Student: The target is a bacterial 8-oxo-dGTP diphosphatase: MGLVTAALIEEEQRILIAQRGRSKRFGRQWEFPGGKIMQGETPEACLRREIEEELNLKVRVEELFCTVHHQYPDFFIELMAFWCTIVGGSLELEEHEQVQWVTVPEMKKYDFVEADLDIIAALSNNWHKTKD

The starting antibody Fv is: VH: EVQLQESGTELVKPGASVKISCKASGYTFNHFVMHWVKQRPEQGLEWIGYILPVLEITKYNEKFKVKATLTADQSSSTAYMQLNSLTSEDSAVYFCKRNVSFVGAFDYWGQGTTLTVSS VL: DIELTQSPSSLSASLGGKVTITCKASQDISNDVGWYQHKPGKGPRLLIHYSSKLLPGIPSRFRGSGSGRDYSFSISNLEGGDIATYYCLQYYNNYTFGGGTKLEIK

Modelled complex:
Amino acid sequence: MGLVTAALIEEEQRILIAQRGRSKRFGRQWEFPGGKIMQGETPEACLRREIEEELNLKVRVEELFCTVHHQYPDFFIELMAFWCTIVGGSLELEEHEQVQWVTVPEMKKYDFVEADLDIIAALSNNWHKTKD
Amino acid sequence: EVQLQESGTELVKPGASVKISCKASGYTFNHFVMHWVKQRPEQGLEWIGYILPVLEITKYNEKFKVKATLTADQSSSTAYMQLNSLTSEDSAVYFCKRNVSFVGAFDYWGQGTTLTVSS
Amino acid sequence: DIELTQSPSSLSASLGGKVTITCKASQDISNDVGWYQHKPGKGPRLLIHYSSKLLPGIPSRFRGSGSGRDYSFSISNLEGGDIATYYCLQYYNNYTFGGGTKLEIK
């Protein structure tokens, strides 16, 4: 079983999305930043670590928004998406090509990693929060 | 039970357009990616692209970006593929396919739409 | 952009025999390979995913292996019901099918 986290970092009804580095798997596709949970690490601690490593931002991890399951015959991957608030740091891109602050409807303009489309679908059901 | 019902056989003339449908049932249509695949006897299978219906988020195989347009009607739970400027090379069987997951334990395919382009 | 070269394009073999099909990717695809069986008049059926993992209900006489760029699929104890065209599929980045292998028996 693979446990993965994603951060939904929101400011003024826009959510931060990040473009993957061109030499990485899914290069130049867009994602919600996050990563794999390490042994002995809570999902919240994982997100704080990954966001600081990737973006040089300190975040407060808020409530769990959704959990997305990708089921395989022998195992499954669980992707946990949390709302996050920036509480410190200054944005520096360590691995990503660029970032954008977007509303949920605007996300269709971006070539997302297919796995993250499930998070977008969940956001669309509750996206009144991101309307202007 | 997930079911994907396609529009069946289409006979069209060169230069025309056609819109192939895929009606879904047995699941929440808006929330799952729908793929389209082209099958020709001598060229095999080709991935055309996908659509996420809830926002009409699409991605296309570069080969098909001009040829195909994917849309979805959430109210009827139906995905559509429009093929333009038809030639004999577009004669094929076209499948819609839902992933249960990215590598899904279950693989749901429509029955296929046979498109024949003849002069 | 990832190409799959599938070999051979056709095979003829005897009942009870064994066949092997290969699939070579233009880059490392980290075992993100599936193997499909396609019979006329039906949609393709996924047999193996992640290079070697059988789907539920698929007999163990179907086997997959490989890593990196080089992948293999074999069918042992061939049965008449195995007459089909077989495809590899990569799903590492986008989706690419191999050219297919038509299997005939006898």

Tutor: Every structure and every effect on binding here is computed rather than measured.

Student: With each chain numbered sequentially, is heavy-chain F102A plus light-chain Y91N likely to gain or lose affinity?

Tutor: Likely to lose a great deal. Heavy-chain F102 rests against target H70 and A115, while light-chain Y91 only grazes target R25. The candidate cannot be placed reliably. Removing the phenyl ring may leave a gap, but the mutations' effects cannot be separated.

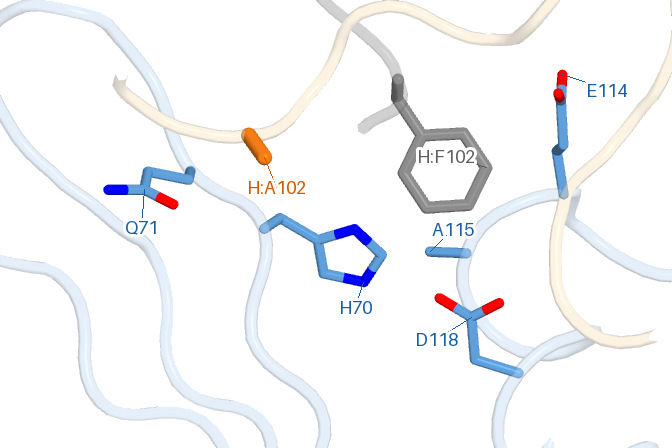
Heavy-chain F102A is overlaid on the earlier pose, with the old side chain gray, the new one orange, and target residues including H70 and A115 blue. Throughout, dashed lines are the polar contacts of just the one model drawn; the text goes by what most predictions agree on, which may be fewer bonds.

Student: Would you rate light-chain D32Y as positive, negative or null for affinity?

Tutor: Positive, most likely, so it becomes the baseline. The aspartate forms a salt bridge with target R25, whereas tyrosine both lies against that arginine and hydrogen-bonds to it. The backbones of light-chain Y91 and Y92 also gain bonds to R25. Surrounding the arginine apparently outweighs pairing its charge.

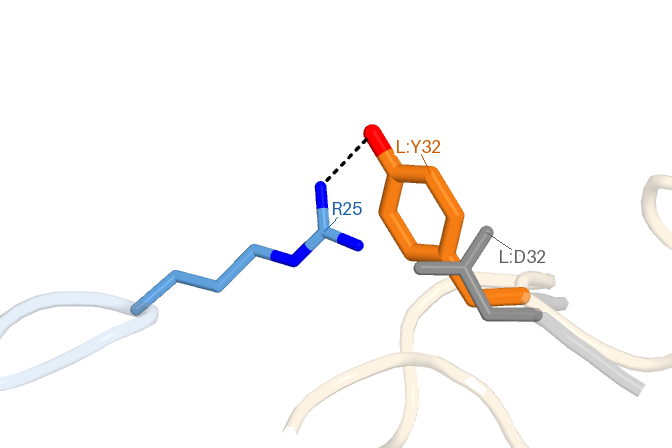
Light-chain D32Y is shown beside target R25.

Student: Would heavy-chain V54A with V100A be worth keeping?

Tutor: Not especially; predicted binding barely changes, so the baseline stays. Heavy-chain position 54 keeps target A121 but loses S124, and position 100 loses target H70. Nearby loop residues give up target Y72 and reach Q71 and F76, which may compensate.

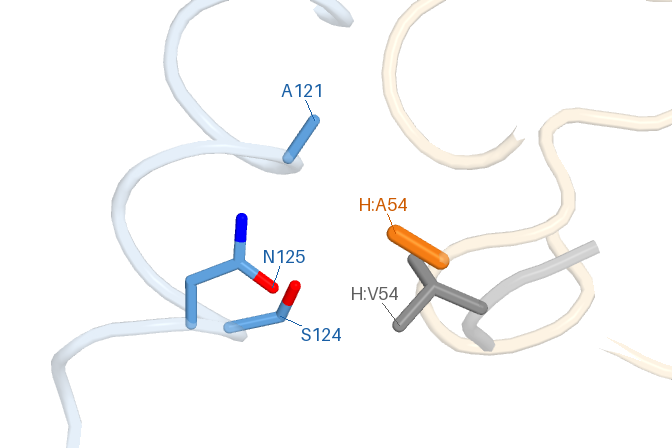
Heavy-chain V54A is shown with target A121, S124 and N125.

Student: Is binding lower or higher after light-chain Y91G and N93Q?

Tutor: Higher, by prediction, and both are carried forward. Glycine keeps the backbone bond to target R25. Glutamine trades the asparagine's bond to target Q29 for bonds to the backbone of F26 and G27. The pose shifts, and light-chain Y32 loses its hydrogen bond to target R25 but settles against D74 and F75. Either mutation could be responsible.

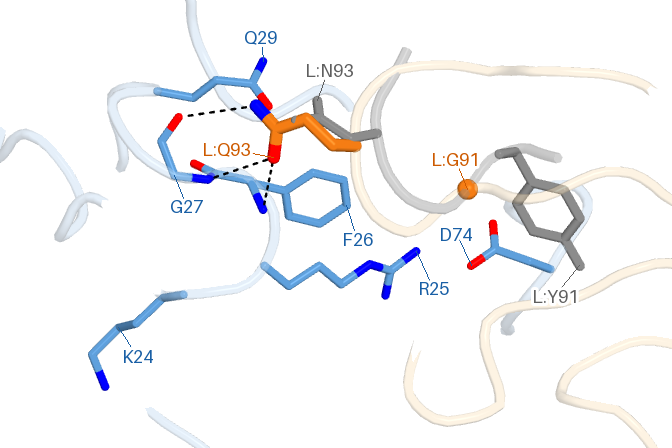
Light-chain Y91G and N93Q appear with target R25, F26, G27 and Q29.

Student: Does the heavy-chain V54M candidate lose affinity?

Tutor: Yes, a loss is predicted, so valine stays. Methionine touches the same target helix residues, A121 and S124, but contacts with target N125, P73 and F76 drop away elsewhere. The longer side chain may disturb how the antibody sits.

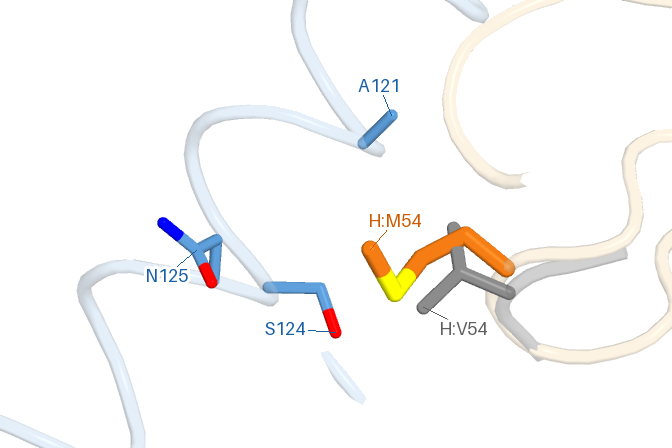
Heavy-chain V54M appears beside target A121, S124 and N125.

Student: Should light-chain L55Y with Y92E gain or lose affinity?

Tutor: It is likely to lose heavily, and no dependable pose emerges. In the baseline, light-chain L55 hardly reaches target Q71, while light-chain Y92 lies against target R25 and bonds backbone to backbone with F26. Glutamate's charge may be a poor substitute for that ring, though added bulk at light-chain 55 could also hurt.

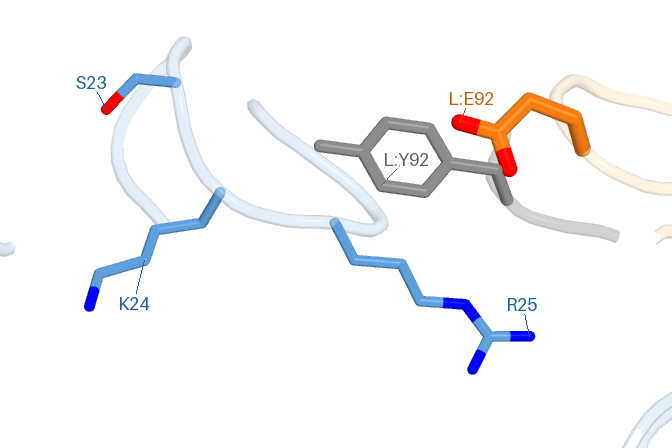
Light-chain Y92E is shown with target S23, K24 and R25.

Student: How do you rate heavy-chain N99D with light-chain Y92L for affinity?

Tutor: Strongly negative, most likely, with no trustworthy placement. Heavy-chain N99 hydrogen-bonds to target H70 and E114, so aspartate would put one negative charge beside another. Leucine removes the aromatic face next to target R25. Either could explain the loss.

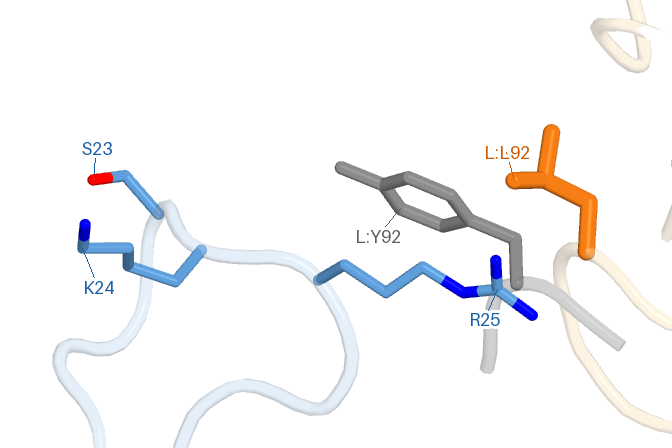
Light-chain Y92L is shown with target S23, K24 and R25.

Student: If heavy-chain L55W and light-chain Y32E were adopted, would they be worth keeping?

Tutor: No, predicted binding declines sharply, and the new contacts are uncertain. Glutamate replaces a ring touching target R25, D74 and F75, and D74 may repel it. Tryptophan adds bulk where leucine only skims the target around V104 and I120.

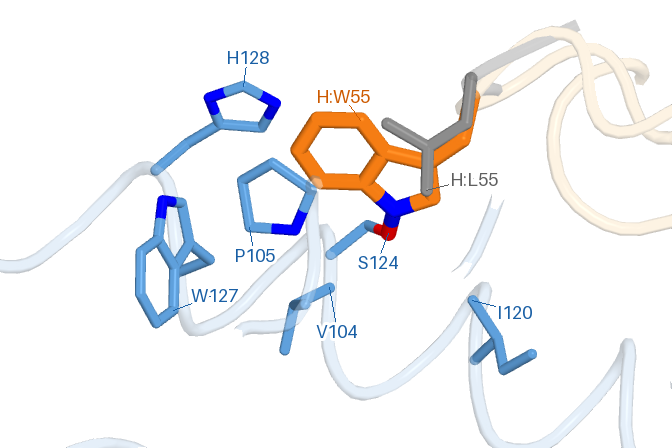
Heavy-chain L55W appears with target V104, P105, I120 and S124.

Student: Is binding lower or higher with heavy-chain V100G and light-chain Y92W?

Tutor: Much higher, as modelled, and this becomes the baseline. Valine leans on target Q71, whereas glycine bonds backbone to backbone with it, perhaps because the loop can approach the strand more closely. Tryptophan preserves the contacts with target R25 and F26 and extends to K24. Neither mutation can take sole credit.

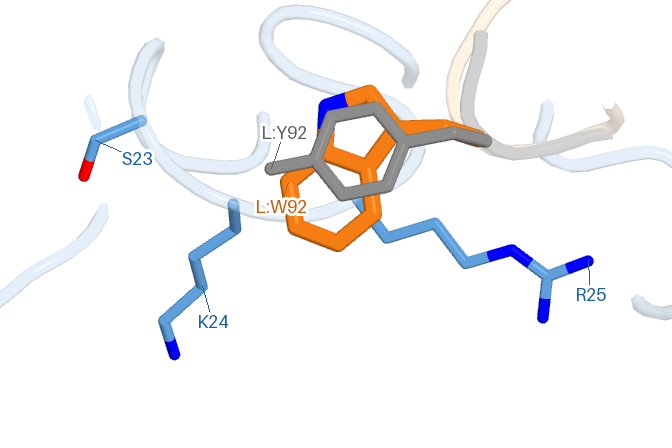
Light-chain Y92W is shown beside target S23, K24 and R25.

Student: Does heavy-chain F102Y with light-chain Y95N lose affinity?

Tutor: Yes, affinity is expected to fall. Heavy-chain position 102 now makes only glancing contact with either ring. Light-chain Y95 presses on target P73 and hydrogen-bonds to E114, while the shorter asparagine just brushes P73. Heavy-chain bonds to target H70 and Q71 also vanish, suggesting that this tyrosine supports the neighboring loop.

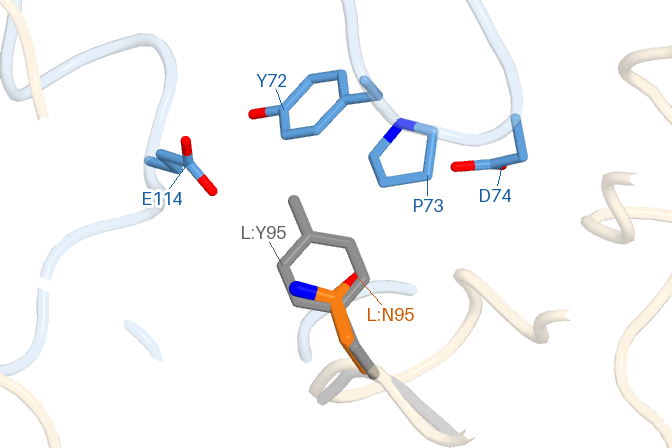
Light-chain Y95N appears with target Y72, P73, D74 and E114.

Student: Is light-chain Q93N likely to gain or lose affinity?

Tutor: Likely neither; predicted affinity holds, and glutamine stays. Asparagine still touches target F26 and bonds to Q29 in place of the F26 and G27 backbone. This reversal hints that light-chain Y91G mattered more in their earlier pairing.

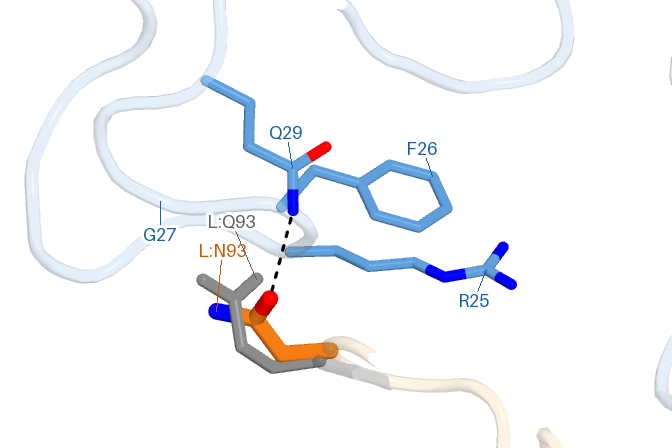
Light-chain Q93N is shown with target F26, G27 and Q29.

Student: Is heavy-chain G100A with light-chain Y32H positive, negative or null?

Tutor: Very negative, most likely, with no credible pose. A methyl group might obstruct the backbone bond to target Q71, although alanine is tolerated in place of valine in an earlier candidate. Histidine may also cover target R25, D74 and F75 less well than tyrosine.

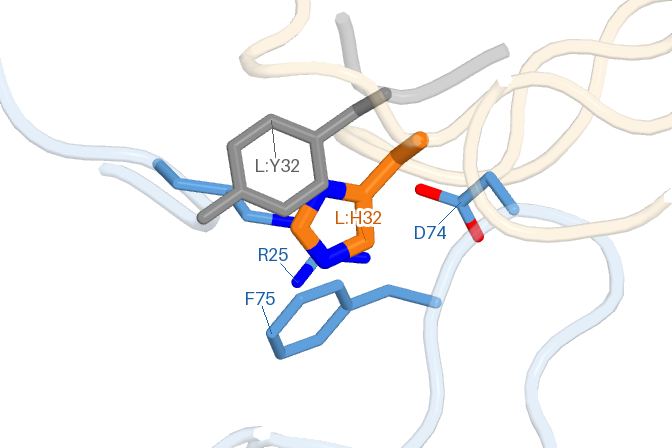
Light-chain Y32H is overlaid on the earlier pose beside target R25, D74 and F75.

Student: Would heavy-chain L55W with light-chain Y32F be worth adopting?

Tutor: No, computed binding declines. Tryptophan makes fuller contact with target V104, P105, I120 and S124, but heavy-chain V54 loses its hold on S124. Phenylalanine keeps the tyrosine's packing partners. The contacts do not clearly explain this loss.

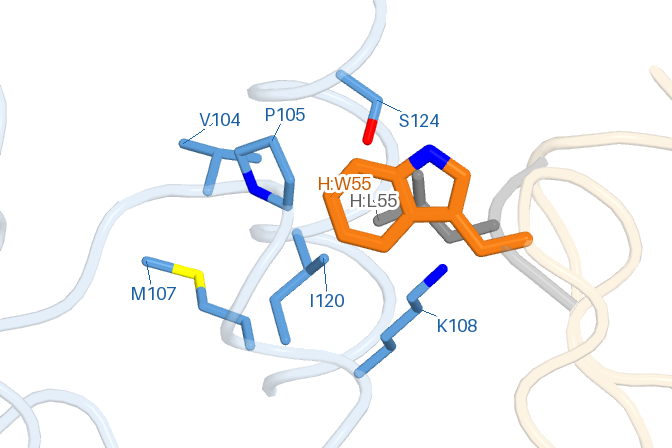
Heavy-chain L55W is shown among target V104, P105, I120 and S124.

Student: Is binding lower or higher after light-chain S30G and W92F?

Tutor: Neither; the prediction is essentially the same, so the baseline stands. Light-chain position 30 has no lasting target contact either way. Phenylalanine reproduces the tryptophan's contacts with target K24, R25 and F26, so a smaller aromatic ring seems sufficient.

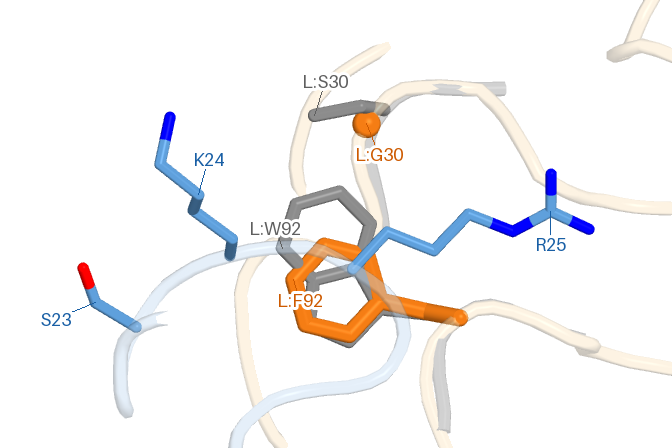
Light-chain S30G and W92F appear with target S23, K24 and R25.

Student: Does heavy-chain G100T with light-chain G34D lose affinity?

Tutor: Yes, the predicted loss is large, and the pose is unresolved. Branched threonine may hinder the close backbone approach to target Q71. Aspartate adds bulk and negative charge where glycine sits just within reach of target P73 and D74.

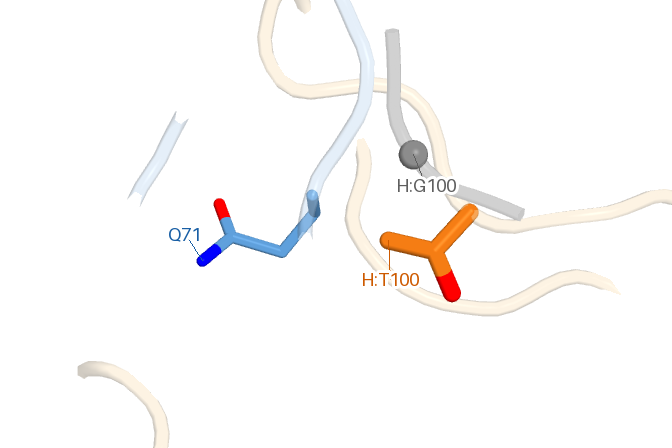
Heavy-chain G100T is shown beside target Q71.

Student: Would light-chain Y32M with Y95L gain or lose affinity?

Tutor: It is likely to lose affinity. Methionine retains target R25 and D74 but misses F75, and leucine gives up target P73 and E114. The heavy-chain bonds to target H70 and Q71 disappear again, and new light-chain contacts nearby apparently fail to compensate.

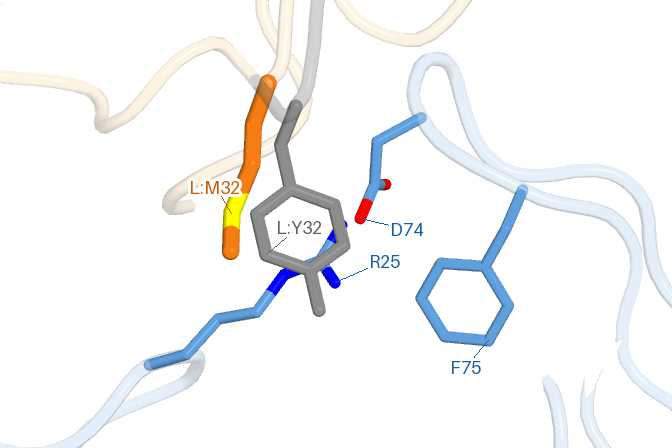
Light-chain Y32M appears with target R25, D74 and F75.

Student: Which design comes out best overall?

Tutor: The one carrying heavy-chain V100G and light-chain D32Y, Y91G, Y92W and N93Q. It has a confidently modelled interface and is predicted to bind far better than the start.

Its sequence is: VH: EVQLQESGTELVKPGASVKISCKASGYTFNHFVMHWVKQRPEQGLEWIGYILPVLEITKYNEKFKVKATLTADQSSSTAYMQLNSLTSEDSAVYFCKRNGSFVGAFDYWGQGTTLTVSS VL: DIELTQSPSSLSASLGGKVTITCKASQDISNYVGWYQHKPGKGPRLLIHYSSKLLPGIPSRFRGSGSGRDYSFSISNLEGGDIATYYCLQGWQNYTFGGGTKLEIK

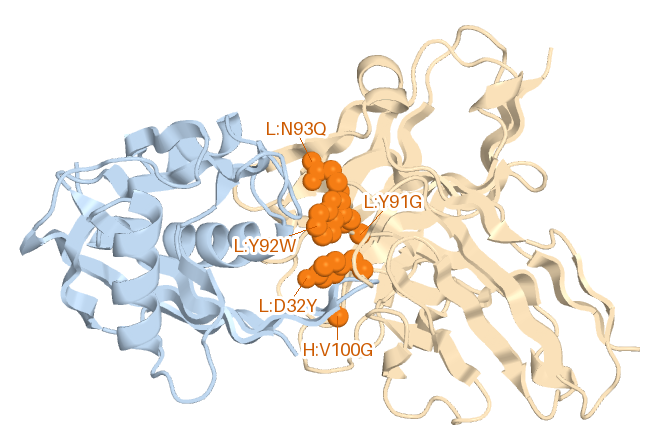
The final complex shows the target in pale blue, the binder in pale orange, and side chains changed from the start as orange spheres.

Student: What does this target want from a binder?

Tutor: The predictions favor aromatic rings around target R25, with tyrosine at light-chain 32 and tryptophan or phenylalanine at 92. They favor glycine at light-chain 91 and heavy-chain 100, whose backbones bond to target R25 and Q71, respectively. Light-chain 93 accepts either amide side chain.

They also favor keeping light-chain Y95 and heavy-chain H35 and N99 as hydrogen-bond partners for target E114. Heavy-chain V33, L52, V54 and I57 supply nonpolar cover for the target helix around L117 and A121.

Candidates fare worse with new acidic residues near target D74 or E114, without the rings at light-chain 32, 92 or 95, or with more bulk at heavy-chain 54, 55 or 100. Most of those warnings come from paired mutations, so the blame at any one position remains an inference.